Mutations in a nanobody against a phosphohexomutase domain

The target is a bacterial alpha-D-phosphohexomutase C-terminal domain-containing protein.

Target sequence: MTAKLGNPIYQRIDAPATPEQKDRLKKLSPDDVTATTLAGDAITAKLTKAPGNQAAIGGLKVTTAEGWFAARPSGTENVYKIYAESFKDEAHLQAIFTEAEAIVTSALG

Starting nanobody, numbered sequentially: QVQLVESGGALVQPGGSLRLSCAASGFTVRDYASRWYRQAPGKEREWVAGMLDITGRTSYEDSVKGRFTISRDDARNTVYLQMNSLKPEDTAVYYCNVGDIDNYWGQGTQVTVSS

Co-folded model of the target and the binder:
Amino acid sequence: MTAKLGNPIYQRIDAPATPEQKDRLKKLSPDDVTATTLAGDAITAKLTKAPGNQAAIGGLKVTTAEGWFAARPSGTENVYKIYAESFKDEAHLQAIFTEAEAIVTSALG
Amino acid sequence: QVQLVESGGALVQPGGSLRLSCAASGFTVRDYASRWYRQAPGKEREWVAGMLDITGRTSYEDSVKGRFTISRDDARNTVYLQMNSLKPEDTAVYYCNVGDIDNYWGQGTQVTVSS
């Protein structure tokens, strides 16, 4: 393991979703997200719109002091996409993905 | 219309300093992570520095640590790269990148470090 992973690590994965789950994801409220931590860090924001201009995200974004994820339904496939970035390391990024999938699953009820 | 415009690139002697600016319009930079990349002739674009949105947590490529500082002025919607103790190896076109799911690139600004 080397310290050269100080650069941000950004990835995208797909998770399975029915058409009904995709529709619910597009309509989530920040209040539907009950988690308070992500990958060991306190959640600093839960967003469905960008704060600066109120533009709809089309899904959910969750931020912490060390990284973030955003989840958005695929327009054509029975999946939703999770985007994430970590300013820590690869293990932290993988924890973000695992917990993001759990957070979204829980929010979809 | 979303736009990022870099400026501040110049020819400078080794040991000199420059401050690059990346002015954004059409969105609020503070909402997103910001990053600087560079590309020297014949090389792949490489990450140089990054800053997270809310906390302003910064991170740097090893060869620039202690010499370069990424910063942000929220009132001006602008990201900066302060470059000190410049070396010939820092010669490159520098690019600003801001965003998350959707992210945007500036046009680049040339930095040349030559005696």

All structures and binding effects are computed predictions; none was measured.

Step 1. The binder receives Gly26→Ala, Arg57→Lys and Asp100→Tyr. Gly26 grazes target Asn53, Arg57 (CDR2) forms a salt bridge with target Glu66, and Asp100 (CDR3) forms one with target Lys61. Predicted binding suffers badly. No reliable pose emerges, though tyrosine cannot supply the charge that pairs with Lys61. The starting sequence remains the working design.

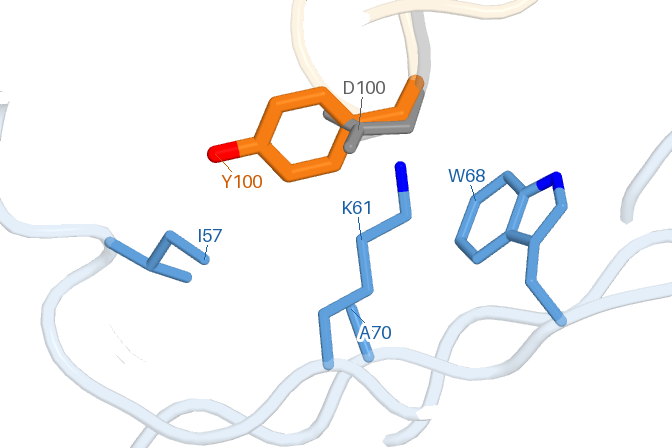
Asp100→Tyr, with the old side chain gray, the new one orange, and target Ile57, Lys61, Trp68 and Ala70 blue. These views use one predicted model apiece and draw its polar contacts as dashes; a bond that most other predictions lack is treated as absent in the text.

Step 2. Asp31→Leu, Met51→Gln and Arg57→Asp are combined. Asp31 (CDR1) hydrogen-bonds to the target's Gly52 backbone, Met51 brushes target Phe87, and Arg57 pairs with target Glu66. The resulting binder is predicted to grip far less firmly than the working design. Its placement is uncertain; repulsion between Asp57 and Glu66 is one possible cause.

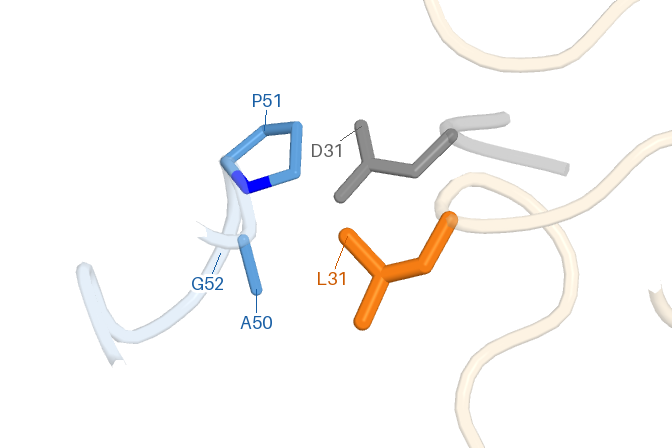
Asp31→Leu beside target Ala50, Pro51 and Gly52.

Step 3. The mutations are Ala33→Asn, Leu52→Arg and Ile101→Phe. Ala33 (CDR1) just reaches target Glu85, Leu52 (CDR2) rests on target Glu66 and Phe87, and Ile101 (CDR3) lies against target Ala70, Arg72 and Tyr83. The set is expected to weaken binding. Every replacement is larger, so crowding is plausible, but no dependable pose confirms it.

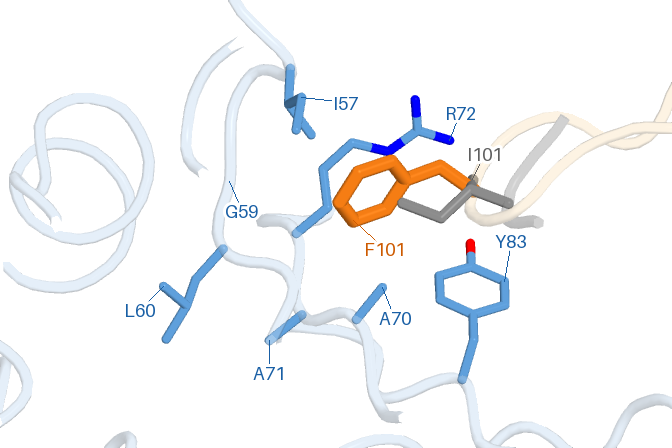
Ile101→Phe near target Ala70, Arg72 and Tyr83.

Step 4. Arg35→Tyr, Asp53→Ser and Ser59→Ala alter CDR1 and CDR2. Arg35 and Asp53 form salt bridges with target Glu85 and Lys61, respectively, and Ser59 hydrogen-bonds to the target's Gly6 backbone. In the modelled complex, the variant is predicted to bind far less favorably than the working design. The pose is unresolved, but removing these charge pairs probably contributes.

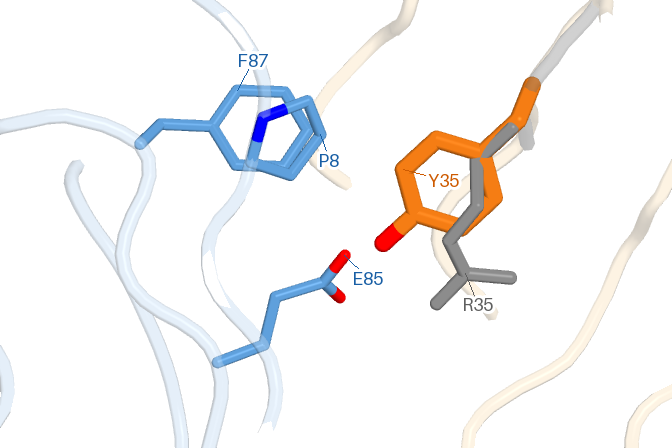
Arg35→Tyr, overlaid on the earlier pose, with target Pro8, Glu85 and Phe87.

Step 5. Asp31→Val and Ala33→His accompany Ile54→Gln. Asp31 engages target Pro51, Gly52 and Lys61, Ala33 skims target Glu85, and Ile54 has no stable partner. The variant is predicted to lose affinity. The pose shifts: His33 hydrogen-bonds to Glu85 and meets target Phe87, while Val31 retains only Pro51. The new contacts may not offset Asp31's lost hydrogen bonds.

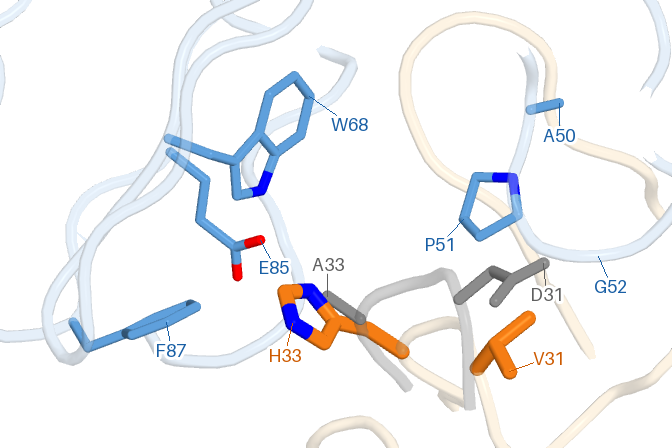
Asp31→Val and Ala33→His near target Pro51, Gly52, Glu85 and Phe87.

Step 6. The binder takes Arg35→Asn, Asp100→Tyr and Asp102→Glu. Arg35 pairs with target Glu85 and Asp100 with target Lys61, while Asp102 grazes target Arg72. As modelled, it adheres much worse than the working design. It cannot be placed reliably, and the loss of complementary charges is again a likely factor.

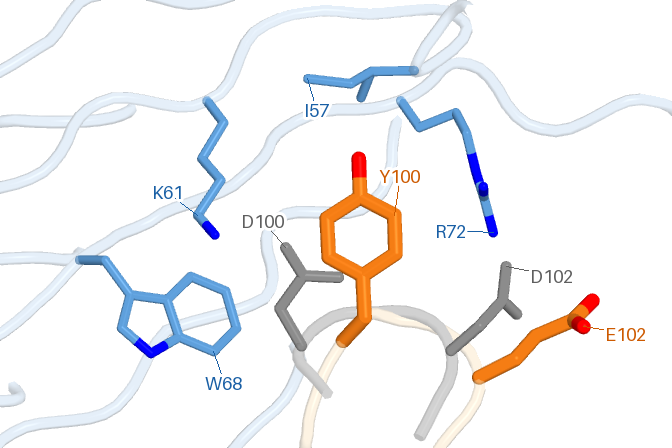
Asp100→Tyr and Asp102→Glu, overlaid on the earlier pose, with target Lys61, Trp68 and Arg72.

Step 7. Ala33→Ser alone changes a residue in marginal contact with target Glu85. Predicted binding improves. Ser33 hydrogen-bonds to target Trp68 and Glu85, apparently because its hydroxyl supplies a polar partner with little added bulk. This variant becomes the working design.

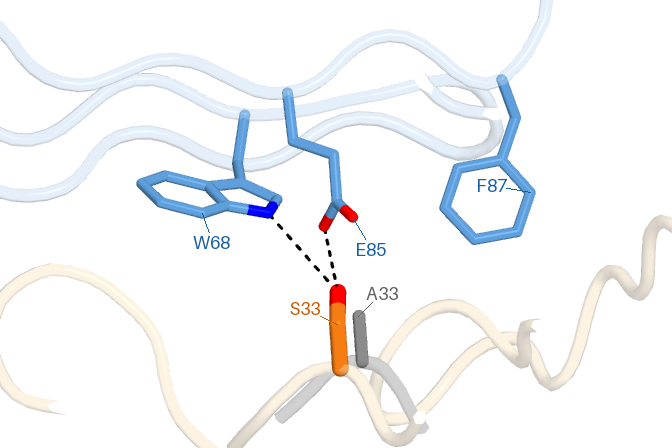
Ala33→Ser with target Trp68, Glu85 and Phe87.

Step 8. Asp31→Asn, Ser33→Thr and Gly50→Tyr come together. Asp31 bonds to the target's Gly52 backbone, Ser33 bonds to target Trp68 and Glu85, and Gly50 (CDR2) brushes target Phe87. They yield a binder with a far weaker predicted grip. No trustworthy pose results. Tyrosine may not fit in glycine's place, although its effect is not isolated.

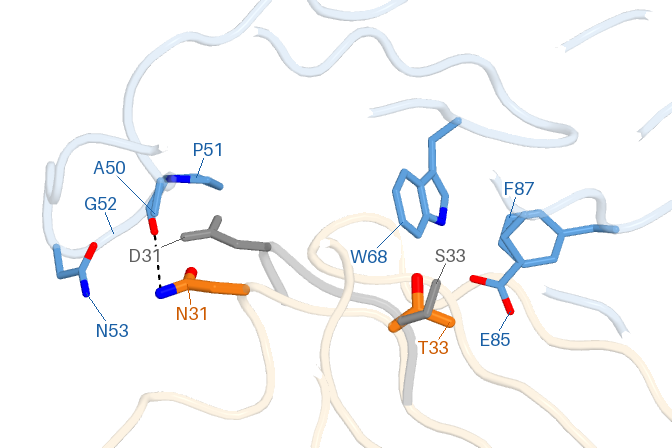
Asp31→Asn and Ser33→Thr near target Gly52, Trp68 and Glu85.

Step 9. Arg30→Ser, Ile101→Phe and Asn103→Ser are introduced. Arg30 has no lasting contact, Ile101 sits against target Ala70, Arg72 and Tyr83, and Asn103 skims target Tyr10. The combination is expected to weaken binding greatly. Phe101 additionally reaches target Ile57 and Ala71, and the serines change little, so the contacts do not explain the loss.

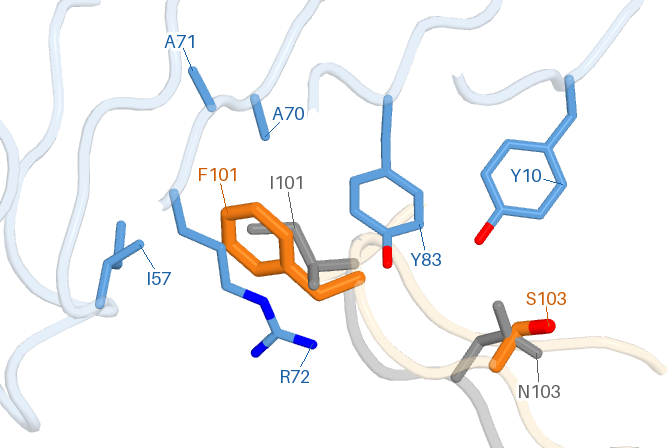
Ile101→Phe and Asn103→Ser with target Tyr10, Ile57, Ala70, Ala71, Arg72 and Tyr83.

Step 10. The mutations are Asp31→Met, Leu52→His and Asn103→Tyr. Asp31 bonds to target Gly52, Leu52 covers target Ala65 through Gly67 and Phe87, and Asn103 grazes target Tyr10. The variant is computed to bind much less favorably than the working design. With no credible pose, the cause remains open.

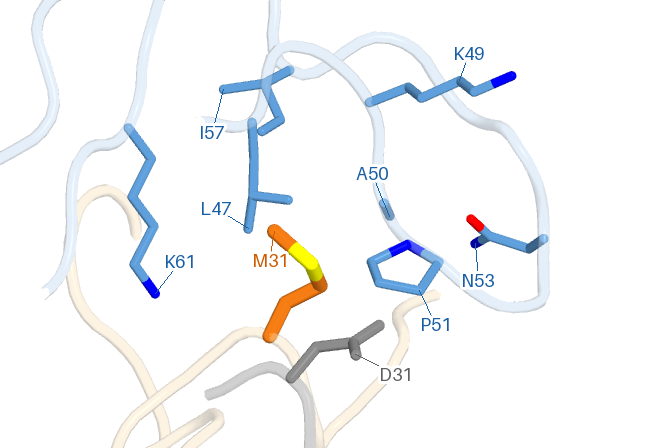
Asp31→Met near target Ala50, Pro51, Asn53 and Lys61.

Step 11. Phe27→Tyr and Thr28→Ile in CDR1 join Ile101→Leu. Phe27 brushes target Asn53, Thr28 rests on target Gly52, and Ile101 meets target Ala70, Arg72 and Tyr83. The variant is predicted to gain affinity. Ile28 spans Gly52 and Asn53, Leu101 keeps the same partners, and Tyr27 makes no steady contact. Binder Asn103 also gains a hydrogen bond to target Tyr10. Better packing may be responsible, though no single mutation can be credited. The set is carried forward.

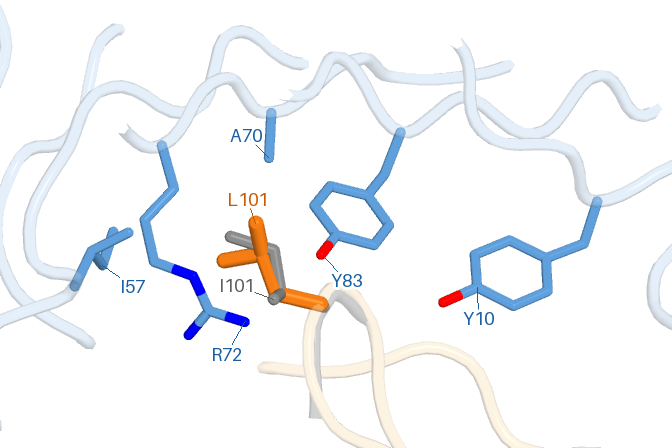
Ile101→Leu with target Ala70, Arg72 and Tyr83.

Step 12. Leu52→Asn, Ile54→Gly and Thr55→Leu reshape CDR2. Leu52 contacts target Glu66, Gly67 and Phe87, Ile54 has no stable partner, and Thr55 rests on target Ala65. This binder is predicted to stick better than the working design. Asn52 hydrogen-bonds to the Ala65 backbone while still meeting Phe87, and Leu55 touches the target only lightly. Binder Asp31 loses its backbone bond to target Lys61. The new amide bond, or a loop freed by glycine, may account for the gain. All three are retained.

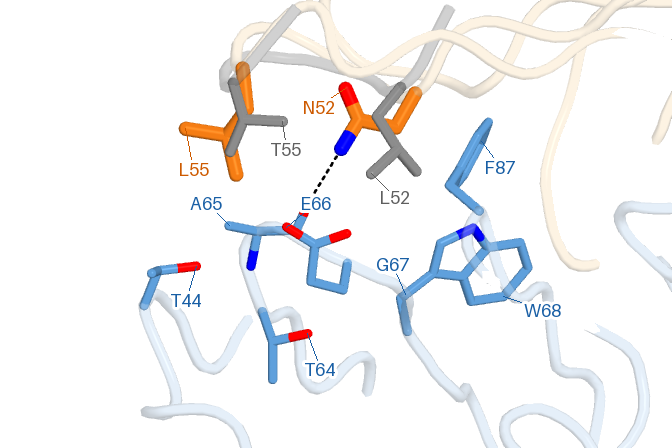
Leu52→Asn and Thr55→Leu near target Thr64, Ala65, Glu66 and Phe87.

Step 13. Gly50→Met adds a side chain where the binder only grazes target Phe87. Computed binding suffers severely. Met50 presses against target Pro8, Glu85 and Phe87, but binder Ser33, Asn52 and Asp53 lose their bonds to target Trp68, Ala65 and Lys61, respectively. Bulk here seems to displace neighboring polar contacts, consistent with the Tyr50 variant.

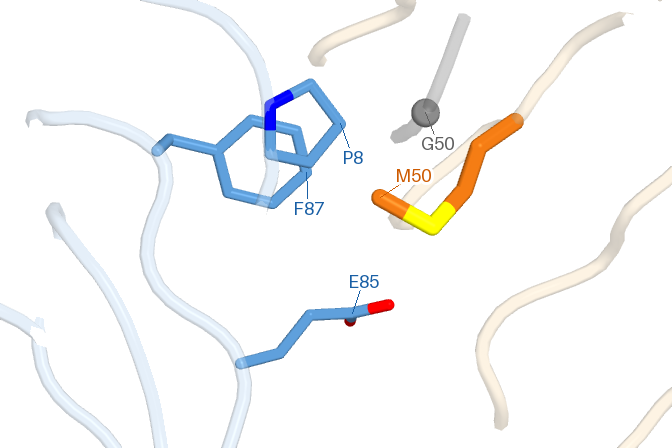
Gly50→Met with target Pro8, Glu85 and Phe87.

Step 14. Ser33→Asp, Arg35→Lys and Ser59→Asp are combined. Ser33 and Arg35 both engage target Glu85, and Ser59 lies against target Pro8 and Phe87. The resulting binder has a much looser predicted grip than the working design. Its pose is undetermined, but Asp33 would plausibly repel Glu85.

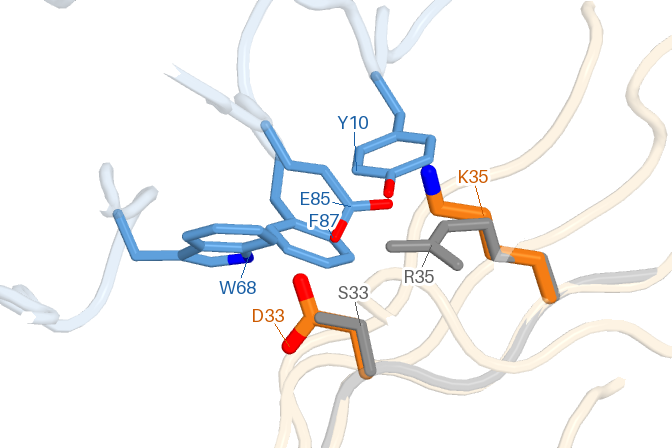
Ser33→Asp and Arg35→Lys, overlaid on the earlier pose, with target Tyr10, Trp68 and Glu85.

Step 15. The binder receives Asp31→Glu, Thr58→Lys and Asp102→Thr. Asp31 contacts target Ala50 through Gly52, Thr58 brushes target Phe87, and Asp102 now forms a salt bridge with target Arg72. The set is expected to weaken binding sharply. Glu31 keeps the hydrogen bond to Gly52, but Thr102 disengages, the pose shifts, and binder Ile28 leaves the target. The missing salt bridge may contribute.

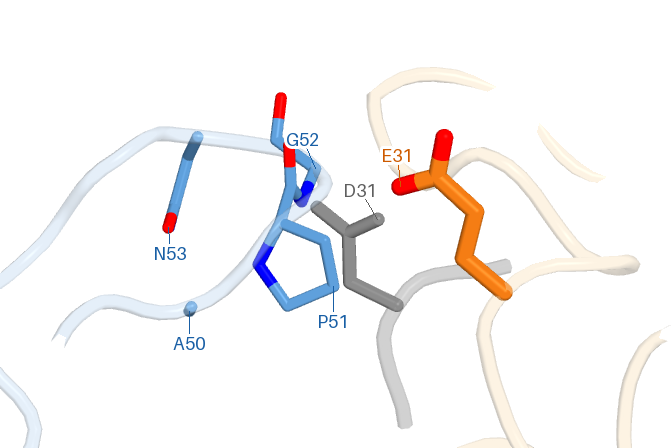
Asp31→Glu with target Ala50, Pro51, Gly52 and Asn53.

Step 16. Leu101→His replaces the side chain lying against target Ala70, Arg72 and Tyr83. In the modelled complex, the variant is predicted to bind less favorably than the working design. His101 hydrogen-bonds to Arg72 but gives up Ala70, and binder Asp53 loses its salt bridge to target Lys61. Together with the Phe101 variants, this suggests that the site prefers an aliphatic side chain to a ring.

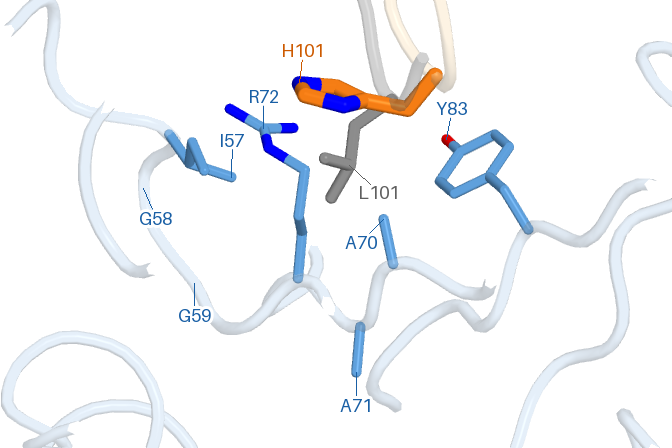
Leu101→His with target Ala70, Arg72 and Tyr83.

Step 17. Asp31→Tyr, Leu55→Tyr and Leu101→Ile are introduced. Asp31 bonds to target Gly52, Leu55 skims target Thr44, Thr64 and Ala65, and Leu101 meets target Ala70, Arg72 and Tyr83. Affinity is predicted to fall. Ile101 keeps those partners, but Tyr31 touches Gly52 without a hydrogen bond and Tyr55 finds no steady contact. Binder Asp53 also parts from target Lys61, so lost polar interactions are a likely cause.

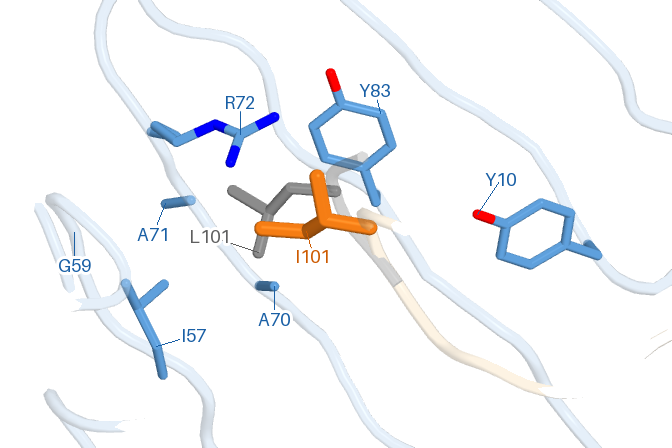
Leu101→Ile with target Ala70, Arg72 and Tyr83.

Step 18. Tyr32→Arg changes a CDR1 residue that grazes target Ala50. The modelled binder sticks far worse than the working design. Arg32 only brushes target Ala50 and Ala55, which does not explain the decline; the tyrosine may help shape its loop.

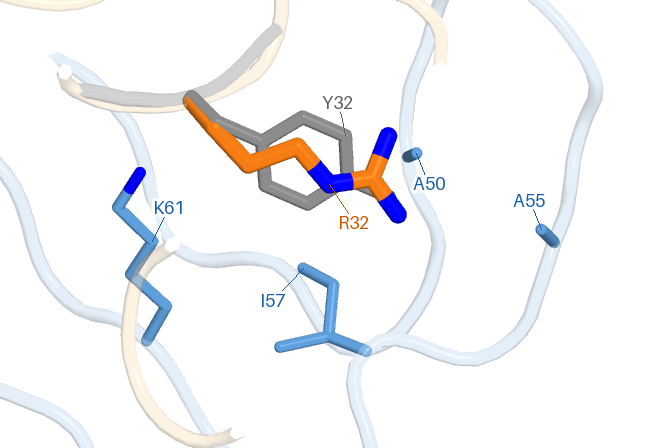
Tyr32→Arg with target Ala50, Ala55, Ile57 and Lys61.

The best design is that of step 12, carrying Phe27→Tyr, Thr28→Ile, Ala33→Ser, Leu52→Asn, Ile54→Gly, Thr55→Leu and Ile101→Leu. It is predicted to bind far better than the starting nanobody, with a confidently modelled interface.

Final sequence: QVQLVESGGALVQPGGSLRLSCAASGYIVRDYSSRWYRQAPGKEREWVAGMNDGLGRTSYEDSVKGRFTISRDDARNTVYLQMNSLKPEDTAVYYCNVGDLDNYWGQGTQVTVSS

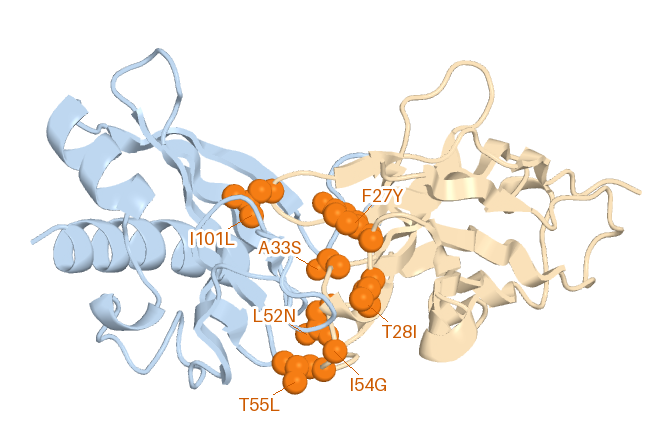
The final complex, with the target pale blue, the binder pale orange, and side chains that differ from the start as orange spheres.

The predictions favor a binder that matches this target's charges: Arg35 for target Glu85, Arg57 for target Glu66, Asp53 and Asp100 for target Lys61, and Asp102 for target Arg72. These were changed only in combinations, so their individual importance is uncertain. Compact polar residues supply hydrogen bonds: binder Ser33 to target Trp68 and Glu85, the one gain isolated by a single mutation; Asp31 and Asn52 to the target backbone at Gly52 and Ala65; and Asn103 to target Tyr10.

Aliphatic side chains appear to suit binder position 101, against target Ala70, Arg72 and Tyr83, and position 28, against target Gly52 and Asn53. Framework Trp47 and Ser59 cover target Pro8. The predictions favor keeping binder Gly50 and Tyr32, and disfavor rings at position 101, acidic residues facing the target's glutamates, and extra packing gained at the expense of hydrogen bonds or salt bridges.